# Fitting a nanobody to a GyrI-like protein

A methionine juts from a helix of the target, a GyrI-like domain-containing protein from Desulfovibrionaceae, offering a flexible, greasy side chain close to several charged ones. The binder that covers it is a nanobody of 124 residues.

Target sequence: MNVDIKMTGTHSIAYVRHTGPYMDCKTAWDELCAWAMPKGLLTPETLFFGIGHDDPEQTPEQDLRYDACITLRETPETEGNVQLGTIPAGQCAVALHVGPYETLGDSWREILKTWLPHSGHQYDCARASFEQYMNDPETTPPQELRTMLFVPIK

Starting nanobody: ELQLVESGGGLVQAGGSLTVSCAASGRPLSKYFNGWSRQAPGKERELVAGIFSTGFTGYADSVKGRFTISRDNAKNTLYLQMNSLKPEDTAMYYCAAARGWREVLYNPDKFDYWGQGTQVTVSG

Co-folded model of the target and the binder:
């Protein structure tokens, strides 16, 4: 695994929370983007983030919290389950995962349980880890999916 | 190959209602993001309603509360129910489908499949 240290910027986001197994998040994404579509909020610069708030090894599957997130350039009115938030700026360890989303857990385990303990850095508990989906899962073969992993560090 | 054929357009008085339909053949609509786009003379194409494979729907602000998109999976047919019609709703209405929604939500010309359109004319 190749890990880079980067400073990330602050992102204003809109999100929909999914509760349950992380792989069942499609409904949250569709709700978020159905809301965003008519408001002209999506641009070629829009970033797509996922935030897993709970460790699946320590939290029952039905209680896992995942946020489907898009970045915003302005603050819109919300409806339904759509909420506003921020991803704070800071130093992150960053790695690229190439492959099916079902295999993301292997890369998360490697960066958090193998790389981080030997890196000389500490996890920054004030910020959530998150992932960025670099290409569209609906038009990209699963083996070509690109996901950036972001671990806040200090 | 997915093919789309619209019907149900026509002339209607302001304040009236009209339903346009889109019959699909070749592949199930439910596997795609489906949309209704419209184009008035001299105007850019506008995505007015979309329905996701999960059934969530989205609407342009100009039609929200007046228009309803729906899909009947058994008939493989997409509908647009238009209520409280205004002269500004006069346009050619196109049924469209895309394999992915991500790009078509900001560039409606990126839909993969299009019907030939049905004209809706709202008289004042």
């Amino acid at each position: 695994m190749n890990v880079d240290i980067k400073m990330t910027g602050t992102h204003s986001i809109a999100y929909v929370r999914h509760t349950g197994p992380y792989m069942d998040c499609k409904t949250a994404w569709d709700e978020l983007c159905a809301w965003a579509m008519p408001k002209g909020l999506l641009t070629p610069e829009t970033l797509f983030f996922g935030i897993g708030h709970d460790d699946p090894e320590q939290t029952p599957e039905q209680d896992l919290r995942y946020d489907a997130c898009i970045t915003l350039r302005e603050t819109p009115e919300t409806e339904g389950n759509v909420q506003l938030g921020t991803i704070p700026a800071g130093q992150c360890a960053v790695a690229l995962h190439v492959g099916p989303y079902e295999t993301l857990g292997d890369s998360w385990r490697e960066i958090l349980k193998t790389w981080l303990p030997h890196s000389g850095h500490q996890y920054d508990c004030a910020r959530a880890s998150f992932e960025q989906y670099m290409n569209d899962p609906e038009t990209t073969p699963p083996q070509e999916l690109r996901t950036m992993l972001f671990v806040p560090i200090k | 190959e997915l093919q789309l054929v619209e019907s149900g357009g026509g002339l209607v008085q302001a304040g009236g209602s009209l339903t346009v339909s889109c019959a699909a053949s070749g592949r199930p609509l439910s596997k795609y993001f489906n949309g209704w786009s419209r184009q008035a003379p001299g105007k850019e194409r506008e995505l007015v309603a979309g329905i996701f494979s999960t059934g969530f729907t989205g609407y342009a602000d100009s039609v929200k509360g007046r228009f309803t998109i729906s899909r009947d999976n058994a008939k493989n047919t997409l509908y647009l129910q238009m209520n409280s019609l205004k002269p500004e709703d006069t346009a050619m209405y196109y049924c469209a489908a895309a394999r992915g929604w991500r790009e078509v939500l900001y560039n409606p010309d990126k839909f993969d499949y299009w019907g030939q359109g049905t004209q809706v004319t709202v008289s004042g």

Every verdict on binding here is a prediction drawn from a modeled interface, with structures and outcomes computed rather than measured. Residues are numbered sequentially along each chain, without an antibody numbering scheme. Each round makes swaps in the working design, the best nanobody so far, and only improvements carry forward.

## CDR2 and CDR3 on the helix and loops

What is isoleucine in place of Gly58, in CDR2, likely to do to binding? Likely diminish it. Glycine only grazes the target's Ala34, while isoleucine packs against Ala34, Met37 and Pro38. However, the binder's framework loses its salt bridges to target Lys39 and Glu79, and its Leu47 leaves target Met37. The added bulk may nudge the nanobody out of position.

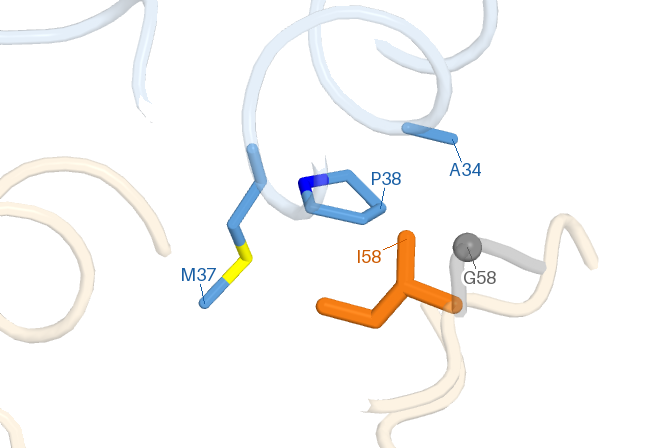
Isoleucine (orange) in place of Gly58 (gray), with the target's Ala34, Met37 and Pro38 in blue. Each close-up shows one of several predicted models, with close polar atoms joined by dashes; only those that persist from model to model count as bonds in the text.

So with isoleucine in place of Tyr106, in CDR3, does binding go down? No, predicted binding rises sharply, and this becomes the working design. Both side chains rest on the target's loop at Leu42, Thr43 and Pro44. Elsewhere, binder Trp101 gains contact with target Trp29, though the salt bridge to target Lys39 goes. A compact hydrophobic residue may let CDR3 settle more snugly.

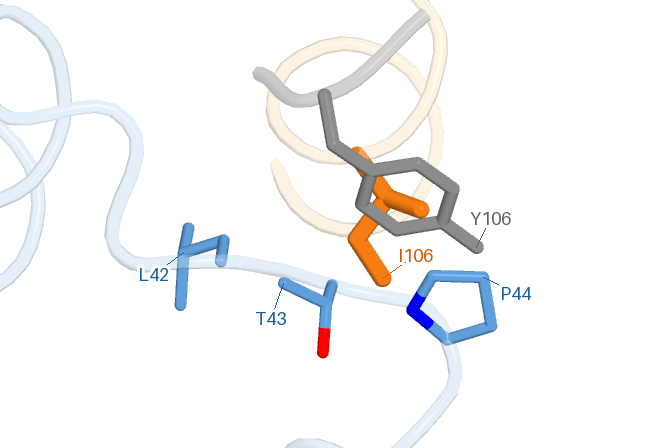
Isoleucine in place of Tyr106, beside the target's Leu42, Thr43 and Pro44.

Is tyrosine in place of Phe52, with histidine in place of Arg102, harmful or helpful? Very harmful, the prediction says. In CDR2, Phe52 lies on the target's Asp30, Cys33 and Ala34. In CDR3, Arg102 lies along target Phe48, Asn135 and Asp136 and hydrogen-bonds to the backbone of Tyr133. The variant cannot be placed reliably on the target, so its contacts offer no explanation.

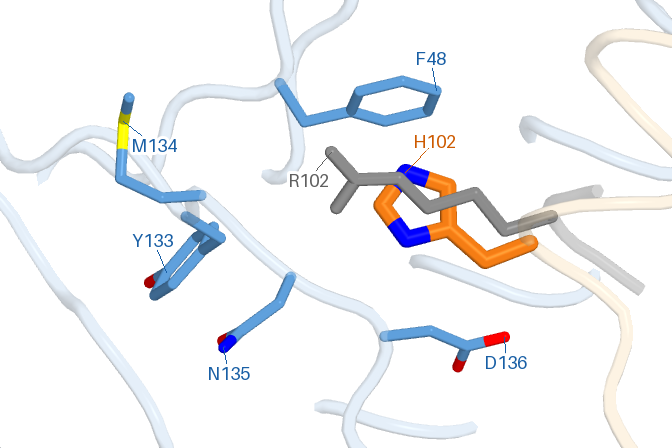
Histidine in place of Arg102, with the target's Phe48 and Tyr133 through Asp136.

After putting tyrosine in place of Thr57 and phenylalanine in place of Arg102, is binding going down? Yes, steeply, in the model. Position 57 in CDR2 only brushes the target's Ala34 either way. Phenylalanine keeps target Phe48 and Asp136, bonding to the latter through its backbone, but loses Asn135 and the Tyr133 bond. That loss is a plausible cause, though the paired swaps obscure it.

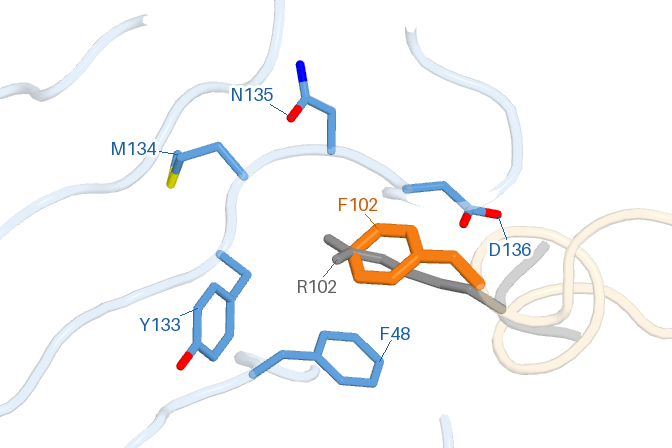
Phenylalanine in place of Arg102, near the target's Phe48, Tyr133 and Asp136.

## CDR2 along the helix

Is the variant with lysine in place of Gly50 and asparagine in place of Tyr59 worse at binding than the working design? Yes, it is predicted to be far worse. Both original residues skim the target's Met37, and Tyr59 also skims Pro38. No trustworthy arrangement of the complex emerges. A long, charged lysine may not fit where glycine sits, but neither swap is tested alone.

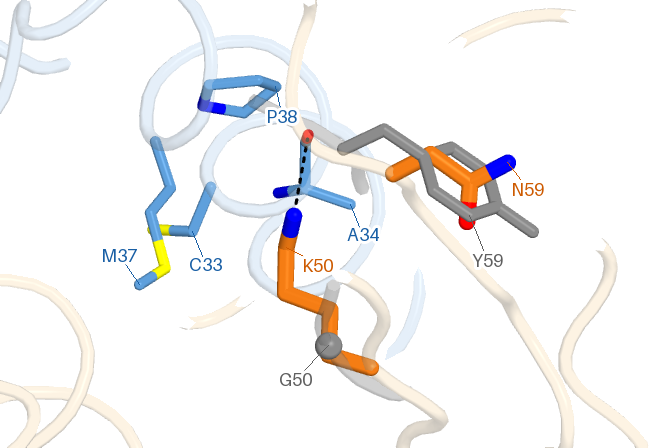
Lysine in place of Gly50 and asparagine in place of Tyr59, with the target's Cys33, Ala34, Met37 and Pro38.

True or false: threonine in place of Ser53 would boost affinity? True, predicted affinity goes up, and the swap stays. Serine hardly reaches the target's Lys26 and Asp30, whereas threonine hydrogen-bonds to Lys26. Its extra methyl group may help orient the hydroxyl.

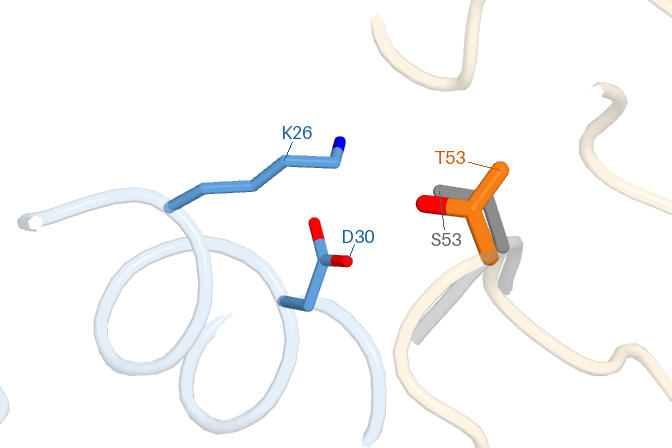
Threonine in place of Ser53, beside the target's Lys26 and Asp30.

## CDR3 and its CDR2 neighbors

What is alanine in place of Leu105 likely to do to binding? Likely diminish it greatly. Leucine spans the target's Cys33, Met37 and Leu42, while alanine no longer reaches Cys33. Binder Arg102 also loses its bond to target Tyr133. Other binder residues pick up contacts with target Met37, but apparently cannot replace leucine on this hydrophobic patch.

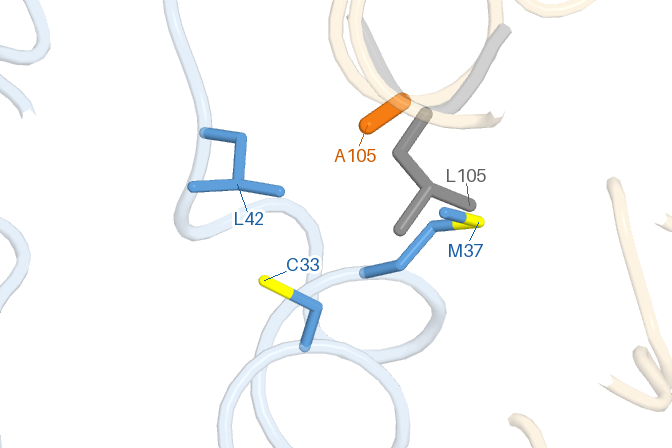
Alanine in place of Leu105, with the target's Cys33, Met37 and Leu42.

So with leucine in place of Arg102, does binding go down? Yes, computed binding drops a long way. Leucine still meets the target's Phe48 and Asp136 but gives up Asn135 and the Tyr133 bond, and binder Trp101 slips off target Phe48. It seems to mimic arginine's greasy stem without supplying the polar tip.

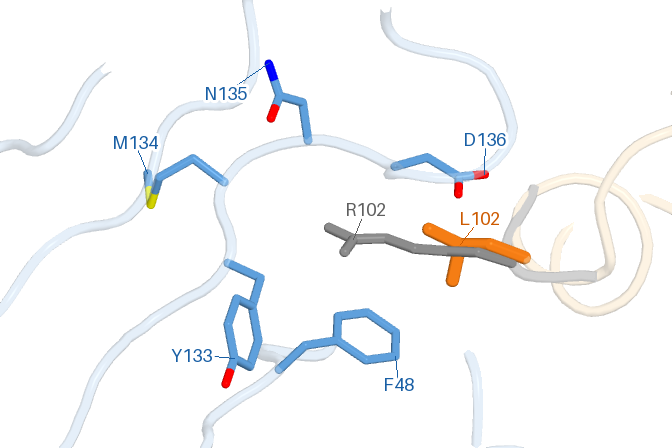
Leucine in place of Arg102, near the target's Phe48, Tyr133 and Asp136.

Is phenylalanine in place of Arg102, on its own, harmful or helpful? Very harmful, by prediction. The ring touches the target's Phe48 and Asp136 but misses Asn135 and cannot donate the hydrogen bond to Tyr133. Binder Trp101 also loses its bond to target Asp30, and binder Ile106 leaves target Leu42. Aromatic bulk appears to be a poor substitute for reach and polarity.

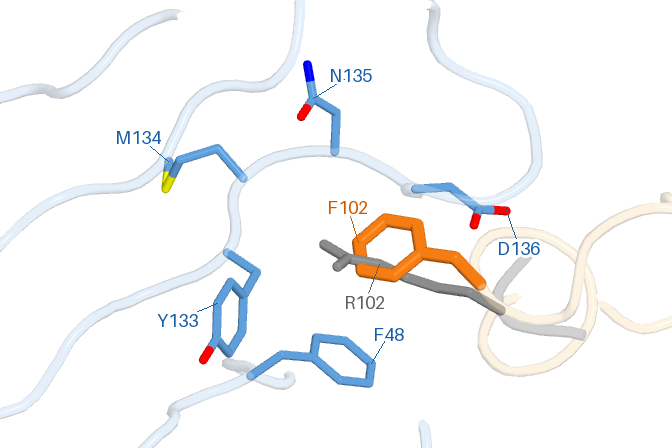
Phenylalanine in place of Arg102, with the target's Phe48 and Tyr133 through Asp136.

After putting lysine in place of Thr53 and leucine in place of Ile106, does binding fall? Yes, it is predicted to. Lysine trades the hydrogen bond with the target's Lys26 for a salt bridge with Glu138. Leucine holds target Leu42 and Thr43 but loses Pro44, perhaps because it branches differently. Either swap could be responsible.

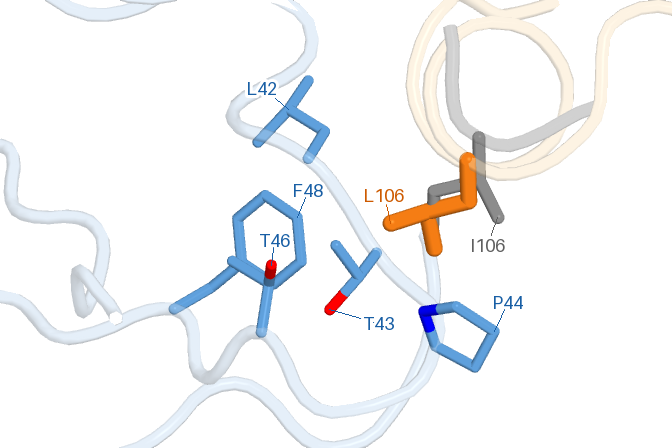
Leucine in place of Ile106, beside the target's Leu42, Thr43 and Pro44.

Is the variant with serine in place of Arg102 a worse binder than the working design? Yes, far worse in the model. Serine hydrogen-bonds to the target's Asp136, but arginine's packing and its Tyr133 bond disappear. Polarity without length seems insufficient too.

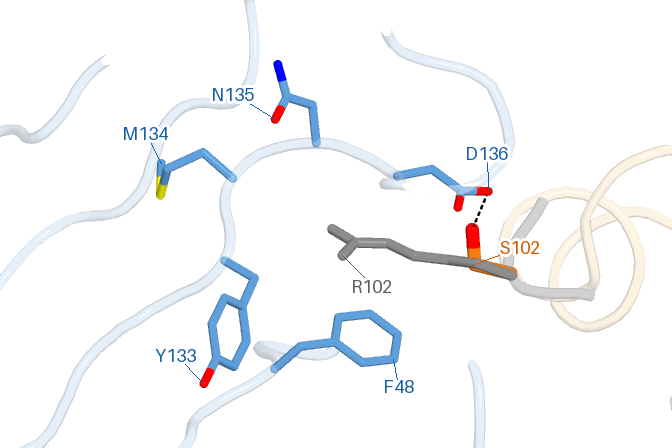
Serine in place of Arg102, near the target's Phe48, Tyr133 and Asp136.

## The helix from Lys26 to Pro38 on the target

True or false: serine in place of Phe52, with asparagine in place of Tyr59, would boost affinity? False, predicted affinity goes down. Serine keeps the target's Asp30 but loses the ring's contacts with Cys33 and Ala34. Position 59 stays peripheral, now grazing target Pro38 and Lys39. Lost hydrophobic cover is a reasonable suspect, although the pair does not isolate it.

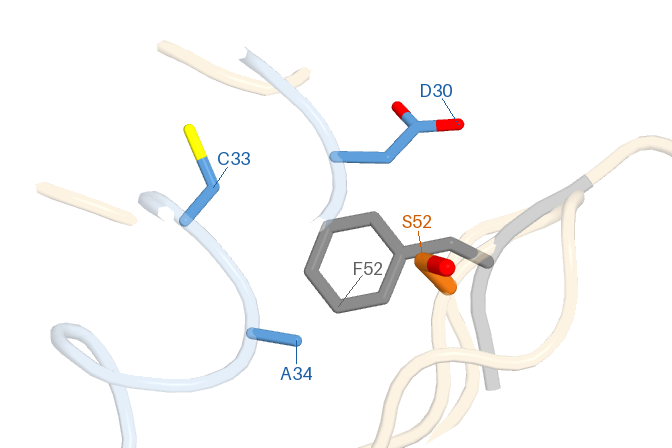
Serine in place of Phe52, with the target's Asp30, Cys33 and Ala34.

What are tyrosine in place of Thr54 and phenylalanine in place of Arg102 likely to do to binding? Likely weaken it severely. Thr54, in CDR2, nestles against the target's Lys26 and hydrogen-bonds to Asp30. The variant's placement is too uncertain to read new contacts. Phenylalanine at 102 already fares badly alone, so the tyrosine's share is unknown.

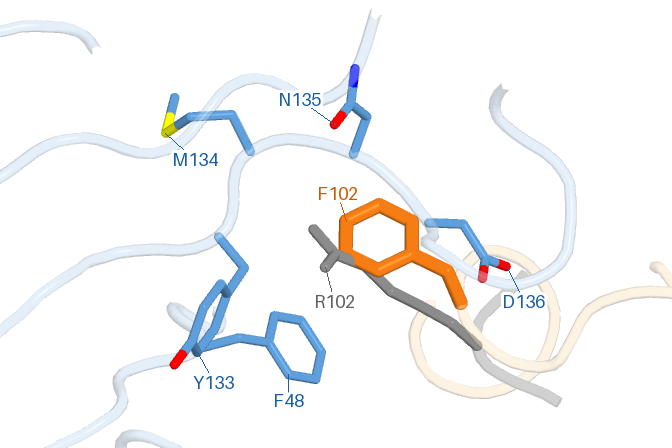
Phenylalanine in place of Arg102, beside the target's Phe48, Asn135 and Asp136.

So with serine in place of Gly58, does binding go down? No, predicted binding goes up, and serine joins the working design. Where glycine makes only glancing contact, serine packs against the target's Ala34 and Met37 and hydrogen-bonds to the Ala34 backbone. Binder Arg102 also gains a bond to the backbone of target Asn135. Given isoleucine's earlier result, this gap seems to suit something small and polar.

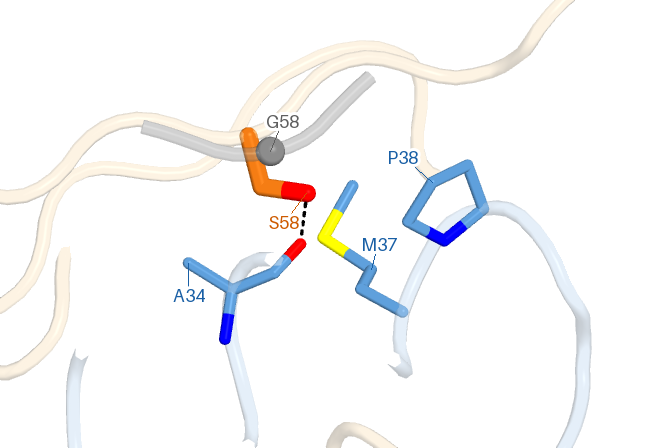
Serine in place of Gly58, with the target's Ala34, Met37 and Pro38.

Is isoleucine in place of Phe56, with arginine in place of Trp101, harmful or helpful? Helpful, according to the prediction, and both carry forward. In CDR2, isoleucine keeps the ring's contacts with the target's Thr27, Asp30 and Glu31. In CDR3, arginine gives up tryptophan's packing against target Trp29, Leu42 and Phe48, retains Cys33, and forms salt bridges with Asp30 and Glu138. Pairing with those acids may outweigh repulsion from the target's nearby Lys26, but neither swap can claim the credit alone.

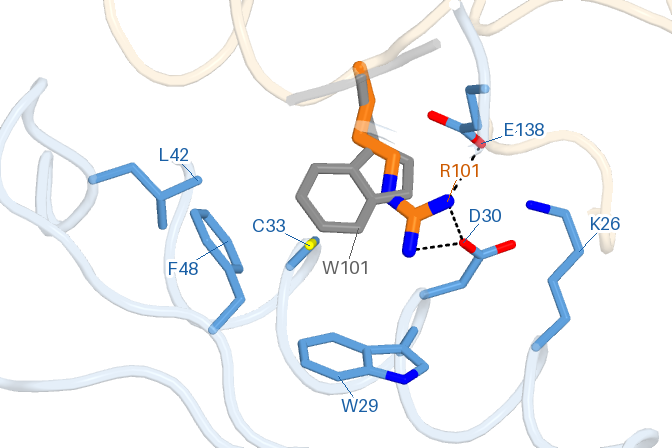
Arginine in place of Trp101, among the target's Lys26, Trp29, Asp30, Cys33 and Glu138.

After putting tyrosine in place of both Thr53 and Ser58, is binding going down? Yes, predicted binding falls sharply. Thr53 by now only brushes the target's Lys26 and Asp30, whereas tyrosine packs against Lys26 and bonds to Glu138. At 58, tyrosine adds target Pro38 but forfeits the Ala34 backbone bond. Crowding there would echo isoleucine's result, though either tyrosine may contribute.

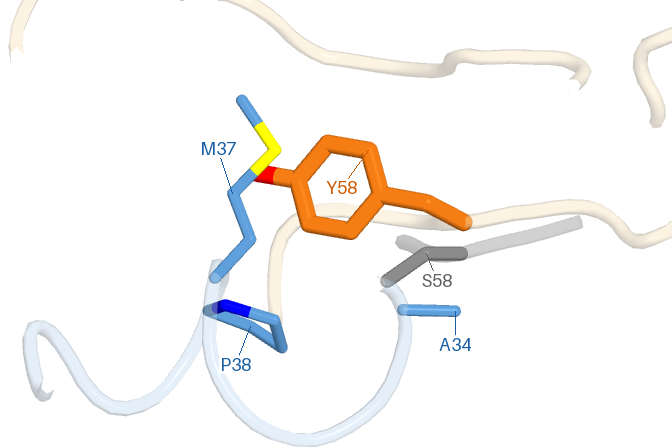
Tyrosine in place of Ser58, beside the target's Ala34, Met37 and Pro38.

## The whole interface

The best design carries Thr53, Ile56, Ser58, Arg101 and Ile106. It is predicted to bind far better than the starting nanobody, and its interface is modeled with confidence.

Final sequence: ELQLVESGGGLVQAGGSLTVSCAASGRPLSKYFNGWSRQAPGKERELVAGIFTTGITSYADSVKGRFTISRDNAKNTLYLQMNSLKPEDTAMYYCAAARGRREVLINPDKFDYWGQGTQVTVSG

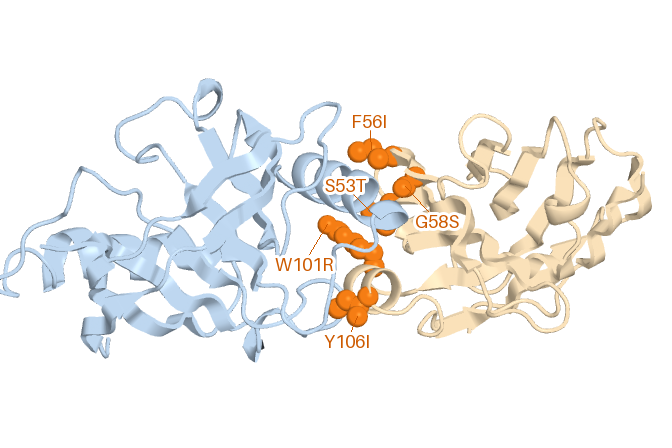
The final complex, with the target pale blue, the binder pale orange and side chains that differ from the start as orange spheres.

In CDR3, the predictions favor aliphatic side chains that fit closely: leucine at 105 over the target's Cys33, Met37 and Leu42, and isoleucine at 106 against the adjoining loop. They strongly favor arginine at 102, perhaps for its combined length and polarity. Its bond to target Tyr133 is absent from the final model, so that bond may not be the whole reason. Arginine at 101, between target Asp30 and Glu138, is favored together with isoleucine at 56.

In CDR2, the predictions favor small hydroxyl side chains, threonine at 53 and serine at 58, alongside the retained Phe52 and Thr54 against the target's helix. They argue against bulk at 58, trimming 105 to alanine, and replacing Arg102 with something merely greasy or merely polar.